The target is a VOC (vicinal oxygen chelate) family protein from the Terrabacteria group of bacteria, or possibly one domain of it. The site takes in its C-terminal tail and the neighboring strands and loops, a surface that mixes aromatic and charged side chains.

Target sequence: MTIVHGVVFDCADAAALAAFWKDALGWEYRTRRPEEGWVSLQPPGGPAAGFISFGAVPEGKVVKNRVHLDIRPSEGVAWEEERARLEALGATTLQHFEDAHDIMADPEGNEFCLLNPRWY

Starting nanobody: QVQLQESGGGLVQSGGSLRLSCAASRNDFIILAAGWYRQAPGNQRELVASINSDGRTDYVDSVKGRFTISRDIAENTVYLQMNSLNPEDTAVYYCKGLIFRSDYRELYWGKGTQVTVSS

Modelled complex:
């Protein structure tokens, strides 16, 4: 049996992209080696699994990702409020599906969905 | 083309019950989440009840304890059980569904079903 240890984002700037996701998720640093192109995040106070990590690579993004995160606002946070907060952190709204969800991009163009908590 | 179809509306006496159903036109159009809305003449369409993809439900105060939204995943159908109906519940009832298709998730409206509650 295998265990999902985490997800790795291949990226251009591991420190900057990790900083965006750290603030977006309210997570904490697990490992910070930005001069080696590696940063890892973990849930606050959580177990040693379920990490999101960022590894610098020379390849750029060329096409839409075929894997993306679905994220939703924390309880009590309005969907529009969370969209605005993520945009202030450096995300871009690519498409607004009225009432359903947003397709957004992180600062390096990785697509993700911000879900309307009414339906998710 | 995706179509949601409501059924179960009609005329009922005050204090009575009705059960509304909402189904997609094709079984490969999976209903992930849904809401029931209603619109009385001269009013805006308002959300009445919703069920999210995890099965969590929410209701407006005016129907709490009287209406129950549910989803049958095997039949790909959403229901609204309406009990203790009163004339103020008279409206056209619309299903709005979050549908997963081969390419993405989108919201679709049904065409509506009339509910009339007589005194």
């Amino acid at each position: 049996m295998t265990i999902v240890h985490g997800v790795v984002f291949d990226c251009a700037d591991a420190a900057a992209l990790a900083a965006f996701w750290k603030d977006a998720l309210g997570w904490e640093y697990r490992t910070r080696r930005p001069e080696e192109g590696w940063v890892s995040l973990q849930p606050p106070g959580g177990p040693a699994a379920g990490f999101i990590s960022f590894g610098a690579v020379p390849e750029g993004k060329v096409v839409k990702n075929r894997v993306h995160l679905d994220i939703r606002p924390s309880e009590g946070v309005a969907w529009e409020e969370e969209r605005a907060r993520l945009e202030a952190l450096g995300a871009t709204t690519l498409q607004h599906f009225e009432d359903a969800h947003d397709i957004m991009a992180d600062p390096e163009g990785n697509e993700f969905c911000l879900l309307n908590p009414r339906w998710y | 083309q995706v179509q949601l179809q409501e059924s179960g509306g009609g005329l009922v006496q005050s204090g009575g019950s009705l059960r509304l159903s909402c189904a997609a036109s094709r079984n490969d159009f999976i209903i992930l989440a849904a809401g029931w809305y209603r619109q009385a003449p001269g009013n805006q369409r308002e959300l009445v009840a919703s069920i999210n993809s995890d099965g969590r439900t929410d209701y407006v105060d005016s129907v709490k304890g009287r209406f129950t939204i549910s989803r049958d995943i095997a039949e790909n159908t959403v229901y609204l059980q309406m009990n203790s109906l009163n004339p103020e519940d008279t409206a056209v009832y619309y299903c709005k569904g979050l549908i997963f298709r081969s390419d993405y998730r989108e919201l679709y409206w049904g065409k509506g079903t009339q509910v009339t509650v007589s005194s």

Residues are numbered sequentially along each chain, not by an antibody scheme. All structures and binding effects here came from computation rather than experiment.

At the start, the nanobody's CDR2 loop lay against the target's Trp119 and Tyr120, while CDR3 formed salt bridges to the target's Asp70 and Asp99. Each variant was built on, and compared with, the best design so far. Substitutions are always in the nanobody.

The first variant changed Asp54 to Arg, at a CDR2 position with no lasting hold on the target. Predicted affinity was much higher, and this became the best design so far. The arginine rested against the target's Arg72 and Tyr120 and hydrogen-bonded to the Tyr120 backbone, while the nanobody's Arg56 gained a salt bridge to the target's Glu75. Its long reach apparently outweighed the cost of bringing two positive charges together.

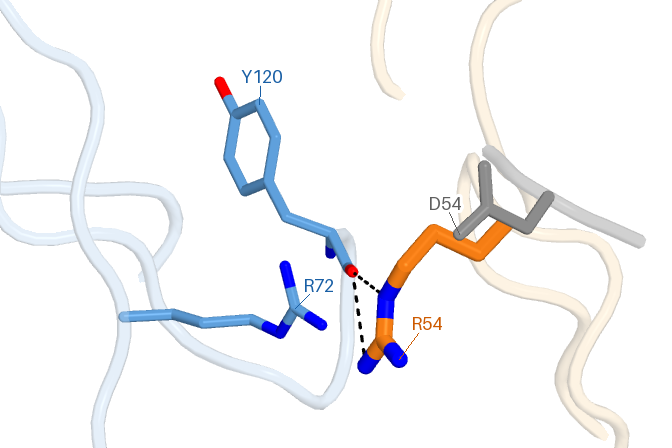
Asp54 to Arg beside the target's Arg72 and Tyr120, with the old side chain in gray, the new one in orange and target residues in blue. Throughout, dashed lines are the polar contacts of just the one model drawn; the text counts only contacts that most of the models share.

Next came Ile31 to Phe, at a CDR1 residue that did not engage the target. Predicted affinity was essentially unchanged, and isoleucine stayed. The ring found no partner either.

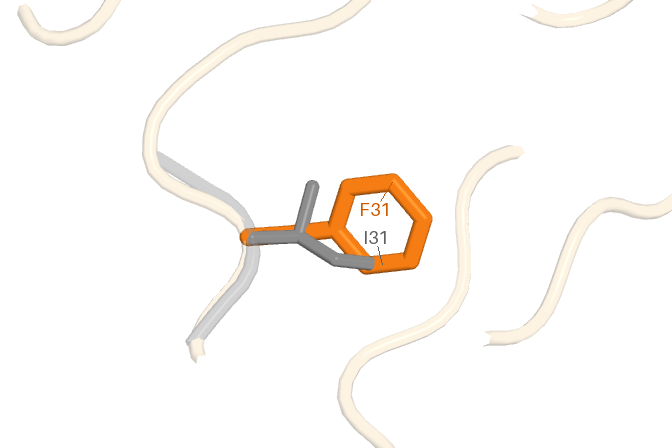
Ile31 to Phe, with no target residue near enough to show.

Leu107 to Gly removed a CDR3 side chain nestled against the target's Glu98, Asp99, Ala100 and Trp119. Predicted affinity was lower, so leucine was kept. Glycine only grazed Asp99, and the lost packing is the likely cause.

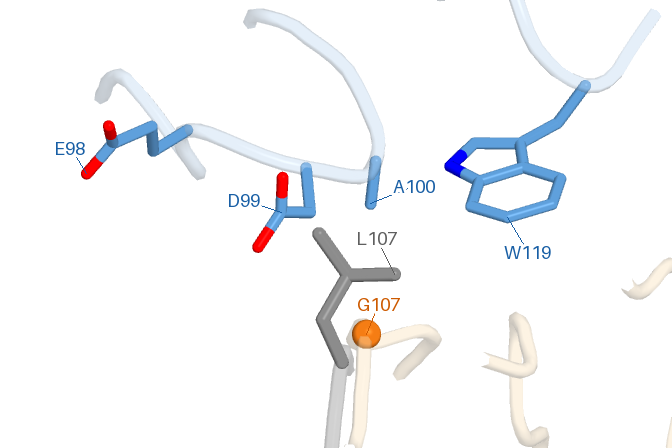
Leu107 to Gly, with the target's Glu98, Asp99, Ala100 and Trp119.

Arg101 to Pro altered a CDR3 residue with no regular partner on the target. Predicted affinity hardly moved, and the substitution was not adopted. Proline also stayed clear, and although contacts shifted elsewhere, the loop seemed to tolerate its stiffness.

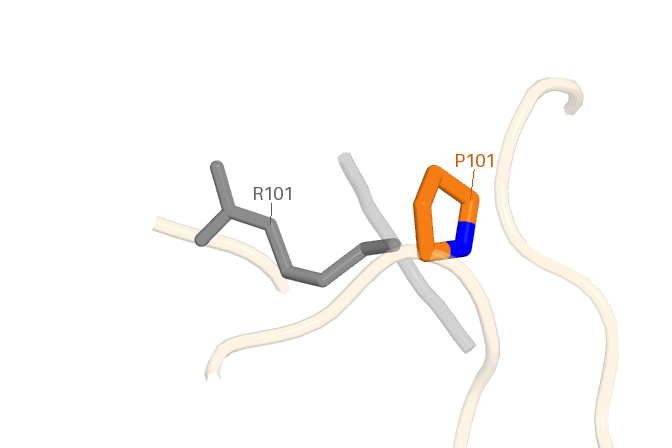
Arg101 to Pro, with the old binder overlaid on the new pose and no target residue within range.

Leu107 to His returned to the leucine lying against the target's Glu98 to Ala100 stretch and Trp119. This time predicted affinity was far lower, and leucine remained. Histidine still met Ala100 and Trp119 but lost the acidic pair, and some CDR2 contacts disappeared. A flat, polar ring probably fits this spot poorly.

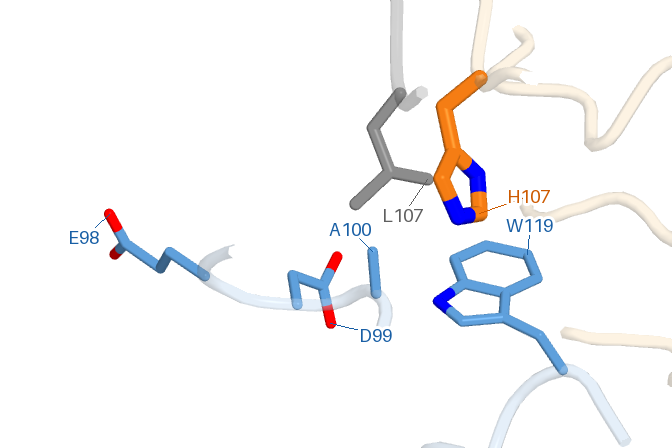
Leu107 to His, with the target's Glu98, Asp99, Ala100 and Trp119.

Ser53 to Pro replaced a CDR2 residue whose backbone hydrogen-bonded to that of the target's Trp119. The variant was dropped, with much lower predicted affinity. No reliable binding arrangement emerged. Proline lacks an amide hydrogen and restricts the backbone, either of which could disrupt that bond.

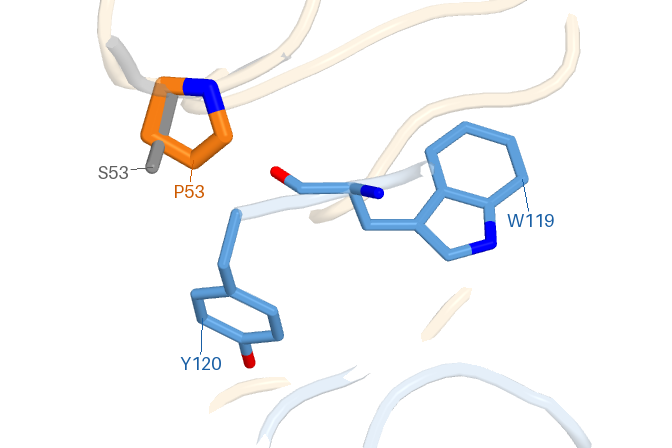
Ser53 to Pro, overlaid on the earlier design's pose, with the target's Trp119 and Tyr120.

Asn52 to Ile was paired with Lys96 to Arg. The asparagine had hydrogen-bonded to the target's Pro117 backbone and touched Trp119 and Tyr120, while the lysine, in CDR3, had bridged to Asp99 and touched Trp119. Predicted affinity came out far lower, and neither was retained. Arginine preserved the lysine's contacts, whereas isoleucine kept the packing but lost the hydrogen bond. That points toward position 52, though the effects cannot be separated.

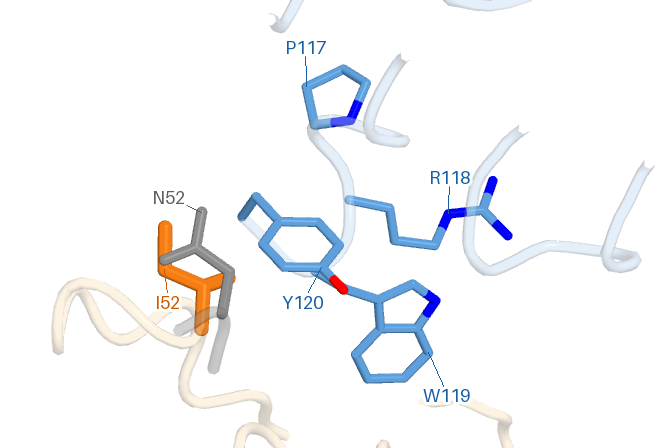
Asn52 to Ile, with the target's Pro117, Arg118, Trp119 and Tyr120.

Another variant combined Ser53 to Arg with Leu98 to Phe. The serine had made the backbone bond to the target's Trp119, and the CDR3 leucine had leaned on Trp119 and Tyr120. With predicted affinity much lower, both were discarded. The backbone bond survived and both new side chains touched the two rings, so the contacts do not readily explain the loss. Crowding is one possibility.

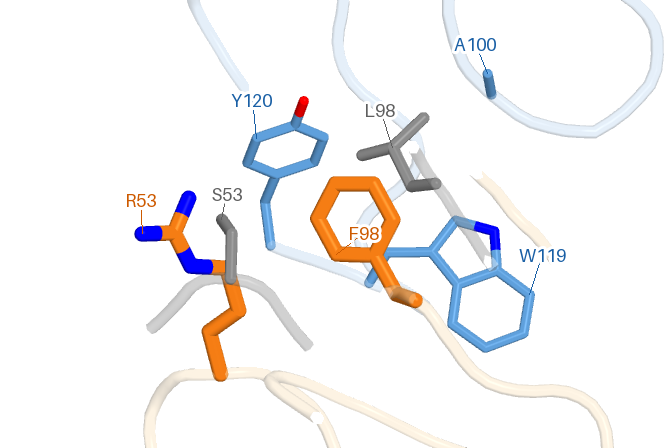
Ser53 to Arg and Leu98 to Phe, with the target's Ala100, Trp119 and Tyr120.

Arg54 to Ser shortened the side chain that reached the target's Arg72 and Tyr120. Predicted affinity was lower, and arginine stayed. Serine merely brushed Tyr120, supporting the idea that reach matters more here than avoiding like charges.

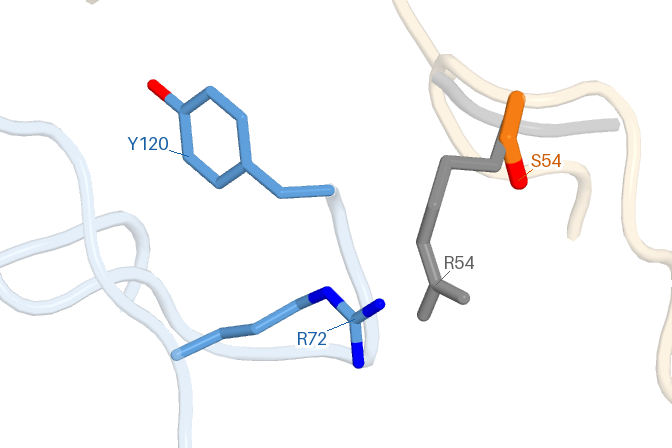
Arg54 to Ser, with the target's Arg72 and Tyr120.

Ser53 to Met and Lys96 to Ile changed the backbone partner of the target's Trp119 and the salt-bridge partner of its Asp99. The pair gave lower predicted affinity and was set aside. Methionine kept the backbone bond and added contact with Tyr120, while isoleucine still touched Trp119. The missing salt bridge may have contributed, but neither substitution was tested alone.

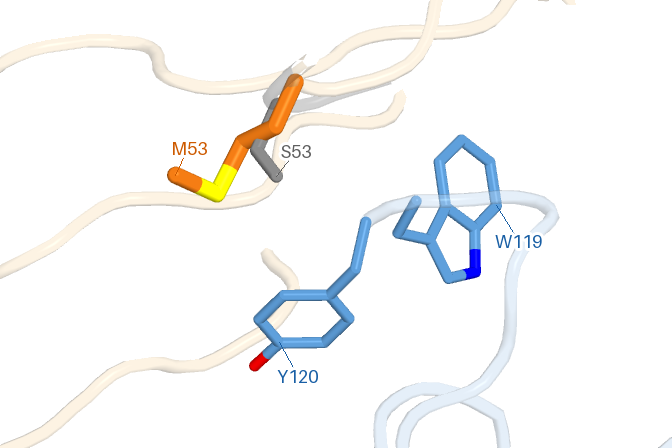
Ser53 to Met, with the target's Trp119 and Tyr120.

Ser53 to Ile came with Arg105 to Ser. The old serine had bonded to the target's Trp119 backbone, and the CDR3 arginine had bridged to Asp70 and touched Tyr120. Predicted affinity was about the same, so nothing was carried forward. Isoleucine kept the backbone bond and reached Tyr120, while the new serine lost hold of the target. Either the arginine's contacts were worth little or the two changes offset each other.

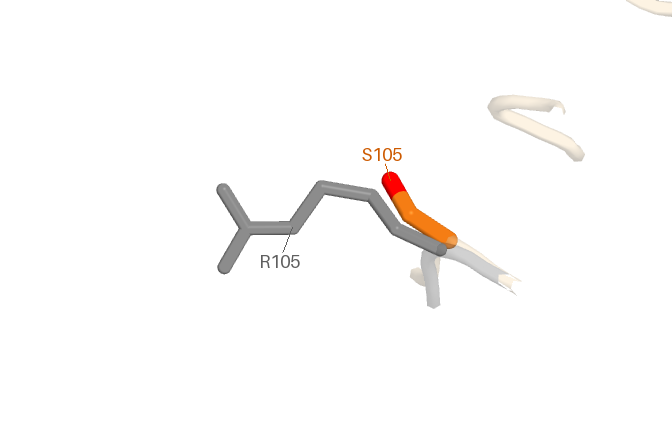
Arg105 to Ser, with the old binder overlaid on the new pose and no target residue close by.

Arg54 to Asp and Leu107 to Pro replaced the arginine against the target's Arg72 and Tyr120 and the leucine against Glu98, Asp99, Ala100 and Trp119. Predicted affinity was far lower, and both originals were kept. The nanobody could not be placed with confidence. Given the earlier single substitutions at these positions, both changes may have hurt.

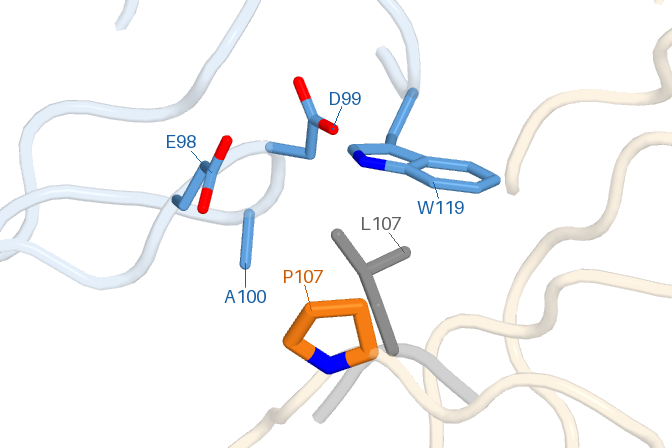
Leu107 to Pro, with the target's Glu98, Asp99, Ala100 and Trp119.

Ser50 to Ile enlarged a CDR2 residue that had not consistently reached the target. Predicted affinity was higher, making this the best design so far. Isoleucine settled against the target's Arg118 and Trp119, probably filling space that serine had left empty.

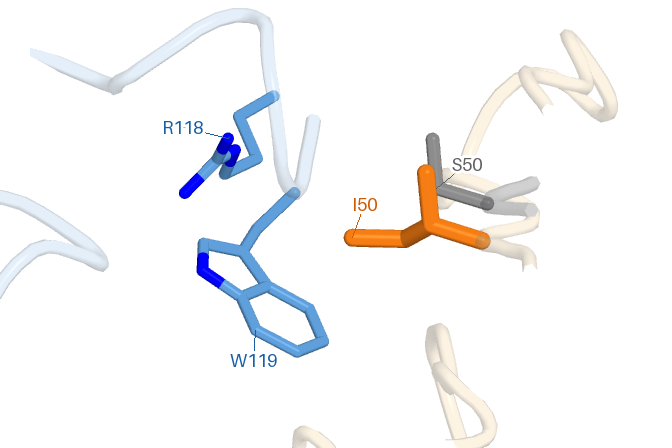
Ser50 to Ile, with the target's Arg118 and Trp119.

Ala34 to Gly, in CDR1, was combined with Glu106 to Arg, in CDR3. The alanine had skimmed the target's Trp119, and the glutamate had rested on Phe97. Predicted affinity was higher, and both were carried forward. The new residues kept the same partners, and the nanobody's Tyr104 now reached Phe97 too. Arginine may suit that ring and the acidic Glu98 and Asp99 beyond it, but the gain belongs to the pair.

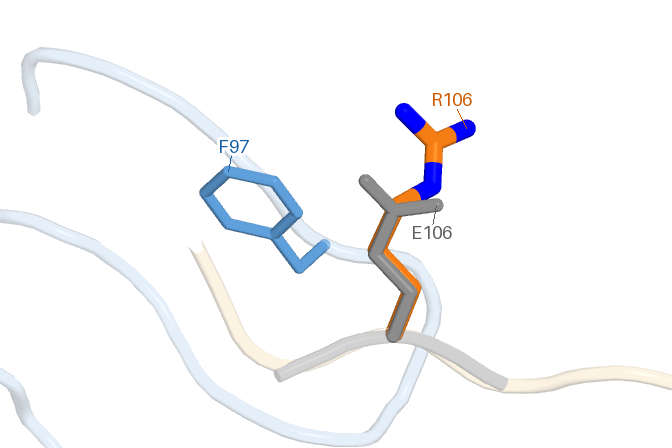
Glu106 to Arg, with the target's Phe97.

Gly34 to Ser and Leu107 to Trp enlarged the glycine at the edge of the target's Trp119 and the leucine against Trp119 and Glu98 to Ala100. Much lower predicted affinity ruled the variant out. Its binding mode was uncertain. Tryptophan may be too bulky there, although serine could share the blame.

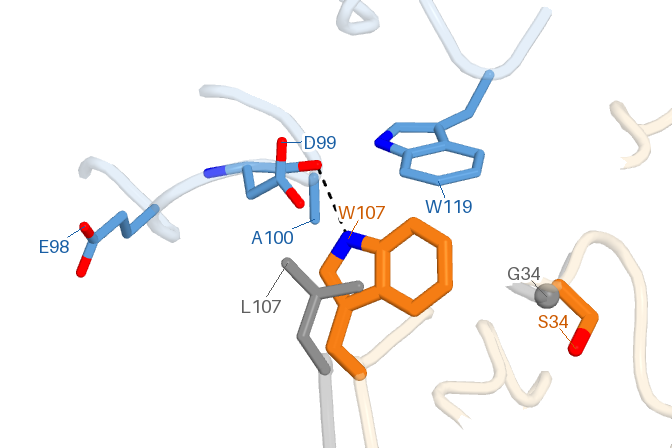
Leu107 to Trp and Gly34 to Ser, with the target's Glu98, Asp99, Ala100 and Trp119.

Arg56 to Asn replaced the CDR2 residue bridging to the target's Glu75. There was little change in predicted affinity, and arginine stayed. Asparagine formed no lasting contact, suggesting that the salt bridge contributed little.

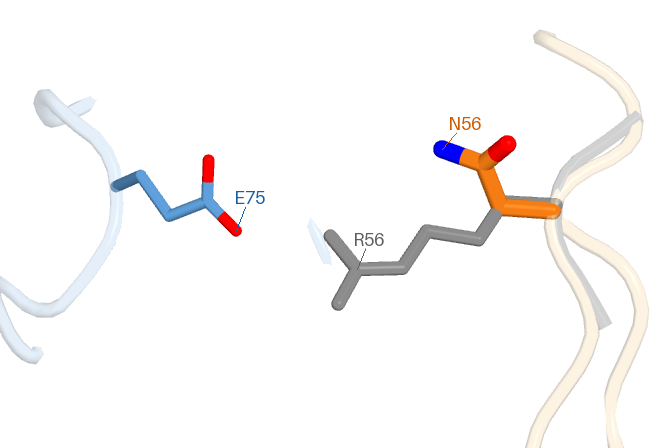
Arg56 to Asn, with the target's Glu75.

Lys96 to Trp was tried with Leu107 to Phe. By now the lysine touched only the target's Trp119, while the leucine still met Glu98, Asp99, Ala100 and Trp119. Predicted affinity was far lower, and neither was adopted. No dependable pose was found, perhaps because the added rings overfilled the space around Trp119.

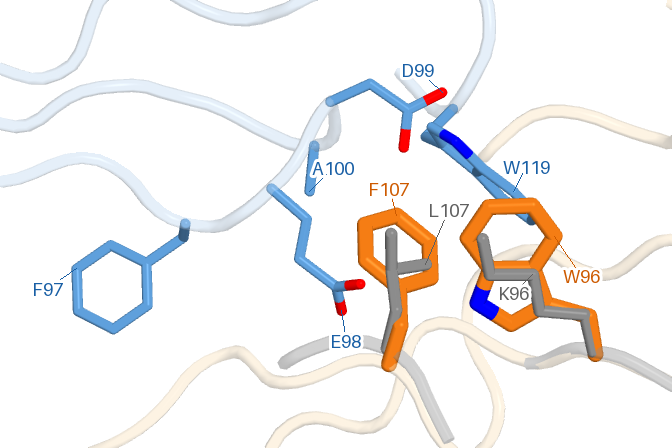
Leu107 to Phe and Lys96 to Trp, overlaid on the earlier design's pose, with the target's Phe97, Glu98, Asp99, Ala100 and Trp119.

The best design overall carried Ala34 to Gly, Ser50 to Ile, Asp54 to Arg and Glu106 to Arg. Its predicted affinity was much higher than the starting nanobody's, and its interface was modelled with confidence.

Final nanobody: QVQLQESGGGLVQSGGSLRLSCAASRNDFIILAGGWYRQAPGNQRELVAIINSRGRTDYVDSVKGRFTISRDIAENTVYLQMNSLNPEDTAVYYCKGLIFRSDYRRLYWGKGTQVTVSS

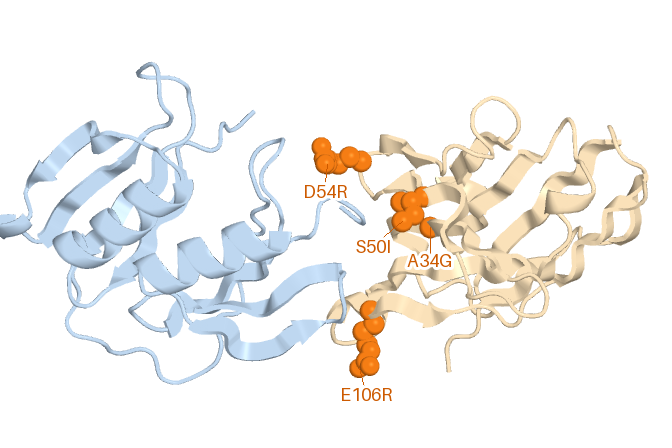
The final complex, with the target in pale blue, the nanobody in pale orange and side chains that differ from the start as orange spheres.

For this target, the predictions favor a close fit around its Trp119 and Tyr120. In the nanobody's CDR2, that means a branched hydrophobic side chain at 50, a long arginine at 54, and a backbone at 53 able to hydrogen-bond with Trp119. Asn52, which bonds to the target's Pro117 backbone, looks worth preserving. In CDR3, leucine at 107 outdid every replacement tried, and Lys96 and Leu98 complete the packing around Trp119, though both were changed only in pairs. Arginine at 106, against the target's Phe97, was favored together with glycine at 34.

The predictions argue against proline at 53, short side chains at 54, and glycine or histidine at 107. Paired substitutions also caution against large rings at 96, 98 and 107. Positions 31, 56 and 101 accepted the changes tried, and the dispensable salt bridge at 56 suggests that shape matters more at this site than pairing every charge.